Engineer: The target is camel F-box only protein 39-like, possibly just one domain of it: MEQSSQSQHLCPHLSSPLALFQKLTFEFNNNHESLDEELHLLILSCRKLFYFKIWAFLDVKFVERILKSQEEGQCALRTLKVRIYTNRCETNEEDRTLREIYRKYRKLIDSELNYFVIAYPMM

The starting binder is this nanobody, numbered sequentially along its chain: EVQLVESGGGLVQAGGSLRLFCAASGFTLKNAIVAWLRQAPGKRREWVALILSGGLTSYADSVKDRFTISRDNAKNTVSLQMNSLKPEDTAIYFCARLVGVGNWLWGQGTQVTVSS

A model of the two together, with the target as the first chain:
Amino acid sequence: MEQSSQSQHLCPHLSSPLALFQKLTFEFNNNHESLDEELHLLILSCRKLFYFKIWAFLDVKFVERILKSQEEGQCALRTLKVRIYTNRCETNEEDRTLREIYRKYRKLIDSELNYFVIAYPMM
Amino acid sequence: EVQLVESGGGLVQAGGSLRLFCAASGFTLKNAIVAWLRQAPGKRREWVALILSGGLTSYADSVKDRFTISRDNAKNTVSLQMNSLKPEDTAIYFCARLVGVGNWLWGQGTQVTVSS
């Protein structure tokens, strides 16, 4: 399923933008700028995306946003690998939030994801 | 009117280098998701490189370590530096900006030809 939605040019068999991105990997050990909305938009725009890895500083709620989108049928990941950092001393609240996310989406994680990894580098 | 225009294509010998530019008019590329794609004769269009608003990049395996995508906010351009070019890199190269879920604005493309 590699067809493109760039139908305005003379390439009639191009895959949609979604089909062009089946695996995305970002490895970026940089600042803590918020990437959550941009990455979510990218994931929603790549409906053939089955592998997403990002080793960057992300908010813990980013994971929930992706899982909710998959529950709603907006993406179909098989591999999700995310590194999460906090830049504040709020680790107890983030741990509680992660546990709640795991609890809420346990069935989806177990049934749809071959690999689900959340790295918590301060541990 | 909003548009993207690619430039910098041409003929180059294998092992050589070339730099492509994607210029935006009518909007800024500063906070844009921008991708480079290419299409060789008789082949499907394929992803080459992607840059996020914060400068985070991703590359197709076939070009990793040879190509570099970058953004120049002062000139409102995104560029693709292509090193160690091979004949299989011969293609029309397109830049694209994500403008909504699944909706991309395309440039017209620029031809790159790599001779042996």

Where does it sit?

Analyst: Across helices and strands. Its CDR2 meets target F26, F28 and E38, CDR3 reaches P17, L41 and S45, and the framework covers L20, F21 and L24. All structures and binding outcomes here are computed, not measured. Each mutant is compared with the template, the best design so far.

Engineer: In CDR2, L56 rests against target F26 and F28. What does L56Y do?

Analyst: It is predicted to improve binding and becomes the template. In a shifted pose, tyrosine contacts target F28, N30, E33 and L35 and hydrogen-bonds to E33. A ring with a polar tip probably suits this partly polar edge.

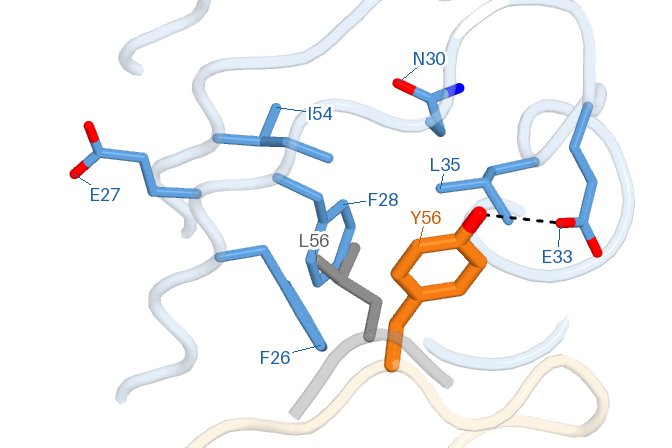
L56Y near target F28, N30, E33 and L35, with the old side chain gray, the new one orange and target residues blue. These views use one predicted model apiece and draw its polar contacts as dashes; only those that persist from model to model count as bonds in the text.

Engineer: And L98Q in CDR3, where leucine touches target L41 and S45?

Analyst: That is predicted to impair binding. Glutamine hydrogen-bonds to S45 and the L41 backbone, but binder V101 loses L41. The new bonds apparently don't repay the lost nonpolar packing.

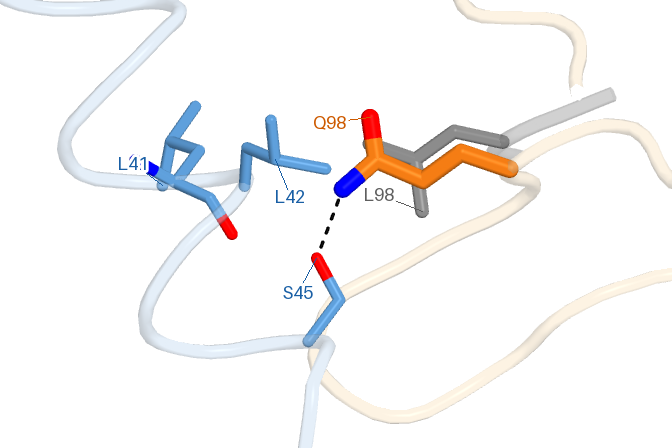
L98Q beside target L41, L42 and S45.

Engineer: I33 in CDR1 lies against target E38 and L42. How does I33H fare?

Analyst: Predicted binding is greatly impaired. No reliable pose emerges, so it is only a guess that the ring fits poorly against that helix.

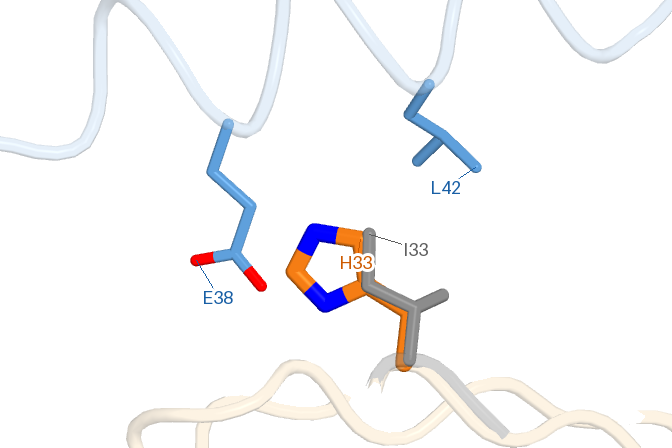
I33H overlaid on the template's pose, with target E38 and L42.

Engineer: What about Y56V/T57V? Y56 holds the target patch around E33, while T57 grazes F26 and F28.

Analyst: The pair is predicted to impair binding severely. The pose shifts, and V56 contacts target F26, F28 and L35 but loses N30 and E33. V57 only brushes F26. Losing tyrosine's reach and hydrogen bond is the likely cause, though neither substitution is isolated.

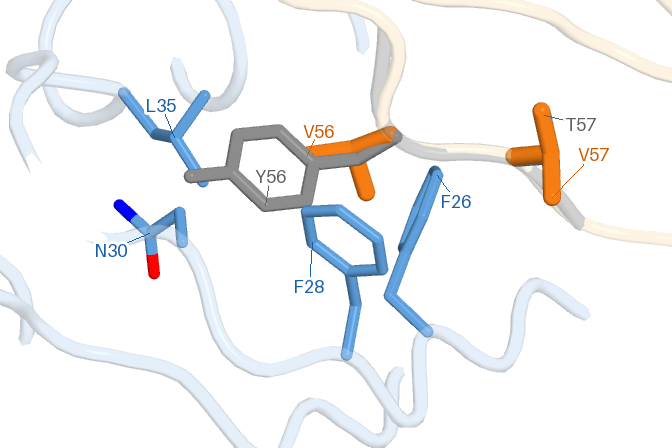
Y56V/T57V near target F26, F28, N30 and L35, with the old binder overlaid on the new pose.

Engineer: L50 in CDR2 sits against target F26 and L42. What happens with L50Q?

Analyst: The prediction is impaired binding. Glutamine keeps F26 but loses L42, and its amide is probably ill suited to these hydrophobic neighbours.

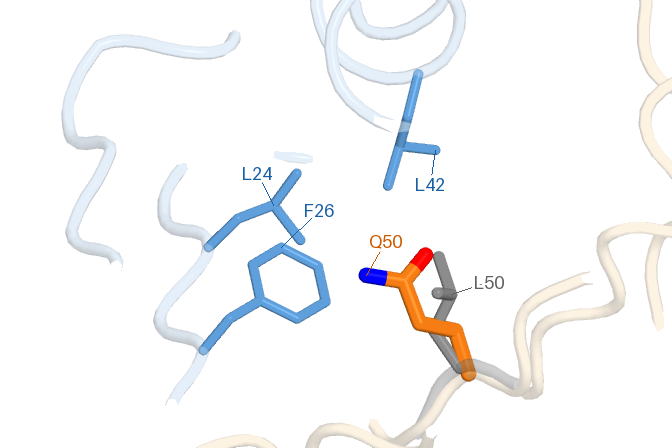
L50Q with target L24, F26 and L42, the old binder overlaid on the new pose.

Engineer: Nearby, L52 contacts target F26 and E38. Could L52K pair with that glutamate?

Analyst: It is predicted to impair binding heavily, and the model finds no dependable pose. Despite E38, the surroundings are largely hydrophobic, so burying a charge may be costly.

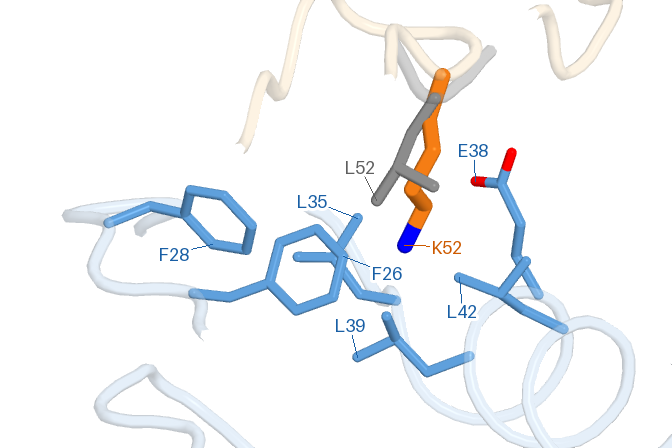
L52K overlaid on the template's pose, among target F26, L35, E38 and L39.

Engineer: And L52S/S58Q? Besides L52's contacts, this involves CDR2's S58, which touches target F26 and hydrogen-bonds to the T25 backbone.

Analyst: Predicted binding is badly impaired, again without a trustworthy pose. Serine may leave a gap at 52, and glutamine may be too long at 58, but their effects can't be separated.

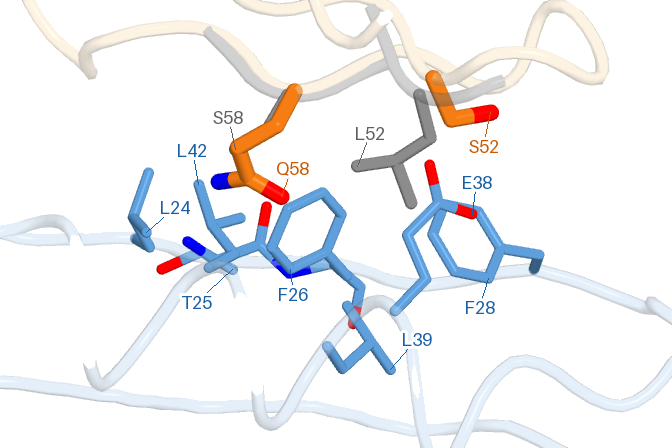
L52S/S58Q overlaid on the template's pose, with target T25, F26 and E38.

Engineer: What of I33Y/G54N? I33 meets target E38 and L42, and G54 in CDR2 just skims E38.

Analyst: Together they are predicted to impair binding sharply. Y33 keeps both contacts and hydrogen-bonds to the E38 backbone, while N54 grazes target E33 and L35. But the pose shifts, costing binder L52 its E38 contact and S53 its backbone hydrogen bond to E38. Added bulk at either position may displace CDR2.

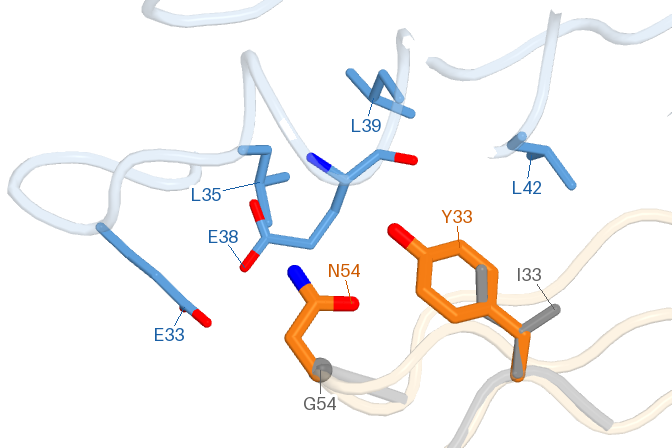
I33Y/G54N near target E33, L35, E38 and L42, with the old binder overlaid on the new pose.

Engineer: Take L52F/S58L, replacing the leucine against target F26 and E38 and the serine bonded to T25.

Analyst: This mutant is predicted to impair binding greatly. The nanobody docks differently, with F52 against target L18, F21, F26 and L42, and L58 against F21. The T25 hydrogen bond is gone. Perhaps the original arrangement cannot accommodate both larger side chains.

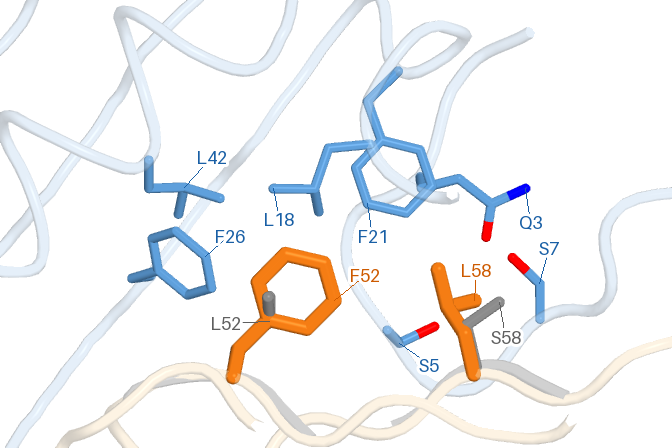
L52F/S58L with target L18, F21, F26 and L42, the old binder overlaid on the new pose.

Engineer: How about T57P/V99L? T57 only grazes target F26 and F28, and V99 in CDR3 has no consistent contact.

Analyst: The pair is predicted to improve binding and is carried forward. P57 brushes target T25 and F26, while L99 has no stable contact. The pose shifts, and binder L52 regains target L39 as Y56 loses its packing against E33. Proline might stiffen CDR2, but the contacts don't explain the gain or which substitution provides it.

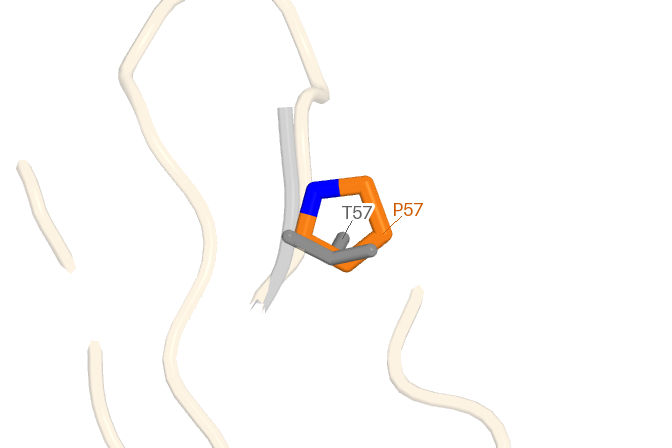
T57P, with the old binder overlaid on the new pose and no target residue near enough to draw.

Engineer: Back to L98, against target L41 and S45. What does L98K give?

Analyst: A large predicted impairment of binding. Lysine hardly reaches S45, binder V101 loses L41, and G102 loses its backbone hydrogen bond to S45. The shifted pose adds a salt bridge from binder D61 to target K23, apparently too little compensation. As with glutamine, this spot seems to prefer a nonpolar side chain.

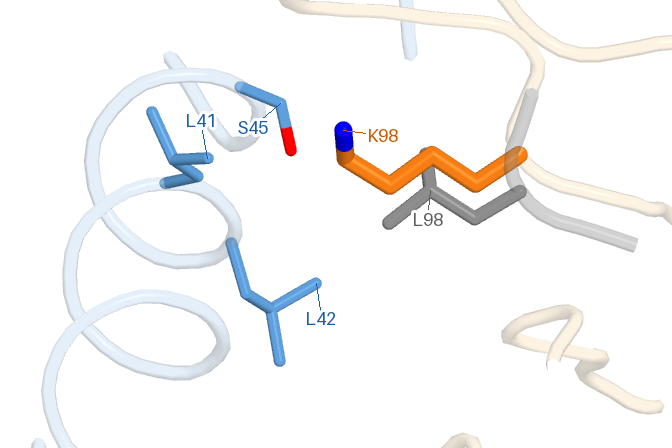
L98K beside target L41, L42 and S45.

Engineer: And I33G, removing the side chain that touches target E38 and L42?

Analyst: It is predicted to improve binding, giving a new template. Glycine scarcely touches E38, and the nanobody resettles. Binder L37 gains target L20, and A96 and L98 gain P17, while contacts with L41 and L42 are lost. Freeing space may allow better seating, consistent with the poor results of both mutants carrying a ring here.

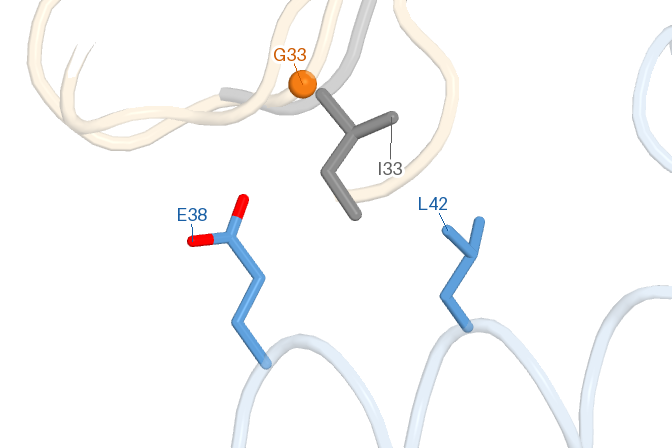
I33G beside target E38 and L42.

Engineer: G102 in CDR3 now has no persistent target contact. What about G102P?

Analyst: Predicted binding is essentially unchanged, so the template stays. Proline merely skims target Q6, suggesting this position contributes little in the current pose.

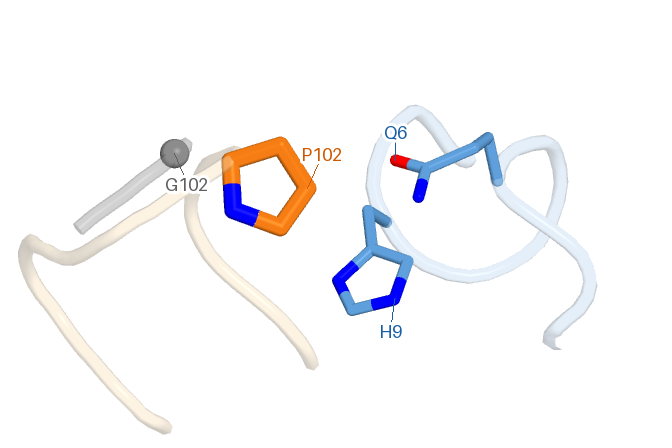
G102P near target Q6 and H9.

Engineer: S58 still touches target F26 and bonds to the T25 backbone. What does S58M do alone?

Analyst: It is predicted to impair binding strongly. Methionine contacts target F21, L24 and F26 but gives up the hydrogen bond. The pose shifts, with binder W47 losing L24 and L50 losing F26. A small hydroxyl side chain seems to fit this strand best.

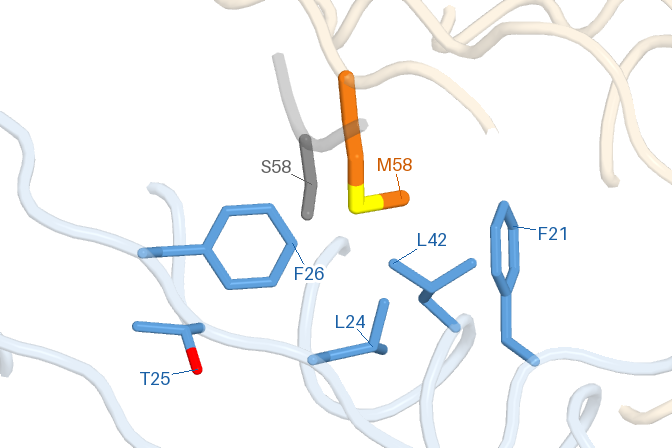
S58M with target F21, L24, T25 and F26.

Engineer: W104 in CDR3 covers target S15, S16 and P17. And W104L?

Analyst: Binding is predicted to be impaired. Leucine retains only S16, and target L20 loses binder W106 while gaining W47. Tryptophan's broad ring probably covers the stretch around P17 better.

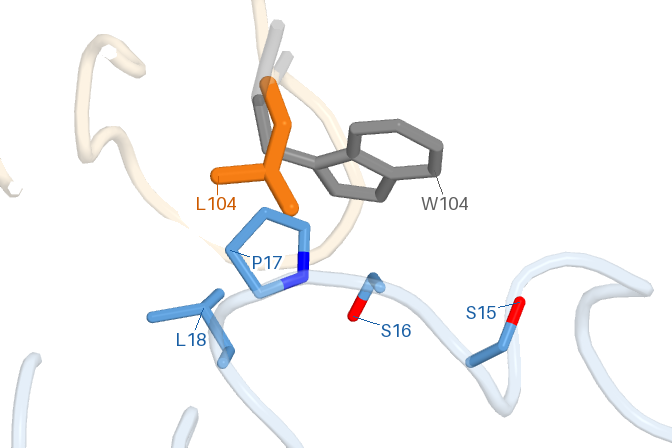
W104L beside target S15, S16, P17 and L18.

Engineer: What about L52F by itself, where leucine now meets target F26, E38 and L39?

Analyst: It is predicted to impair binding severely. Phenylalanine keeps those contacts and adds target F28, L35 and L42, but the pose shifts. Binder S58 loses its T25 hydrogen bond, L50 loses F21, and R45 loses L20. The ring likely gains its own contacts at its neighbours' expense.

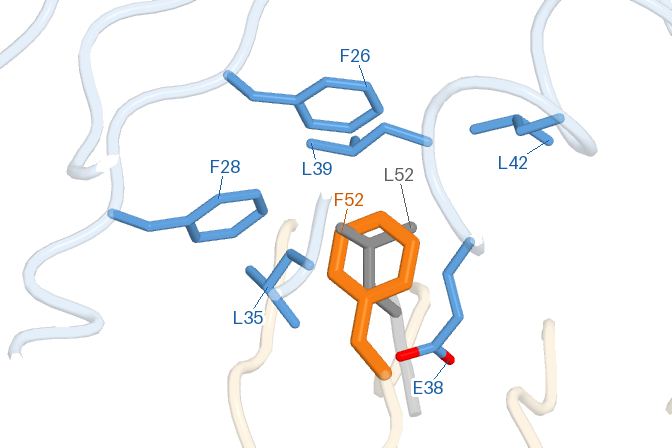
L52F among target F26, F28, L35, E38, L39 and L42.

Engineer: Which design comes out best overall?

Analyst: I33G/L56Y/T57P/V99L, with a confidently modelled interface and much better predicted binding than the start: EVQLVESGGGLVQAGGSLRLFCAASGFTLKNAGVAWLRQAPGKRREWVALILSGGYPSYADSVKDRFTISRDNAKNTVSLQMNSLKPEDTAIYFCARLLGVGNWLWGQGTQVTVSS

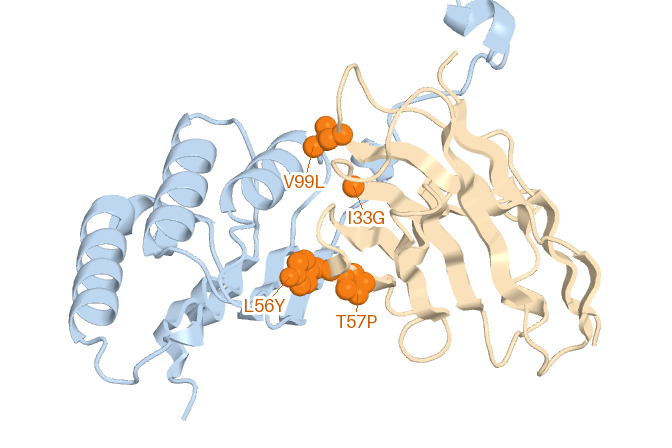
The whole final complex, with the target pale blue, the binder pale orange and the substituted side chains as orange spheres.

Engineer: So what does this target want from a binder?

Analyst: The predictions favor well-fitted hydrophobic coverage with polar anchors. Binder W47, L50 and L52 cover the surface formed by target F21, L24, F26 and L39. L98, W104 and W106 gather around target P17, and L99 now reaches L18, L41 and S45. For anchors, they favor binder Y56 bonding to target E33, S53 to E38 and S58 to the T25 backbone, with D61 pairing with K23. Glycine is preferred at 33, and P57 and L99 are supported only as a pair.

They argue against rings at 33, polar or charged replacements for the leucines at 50, 52 and 98, larger side chains at 52 or 58, and smaller ones at 56 or 104. Extra contacts at one position are not expected to help when they unseat the surrounding interface.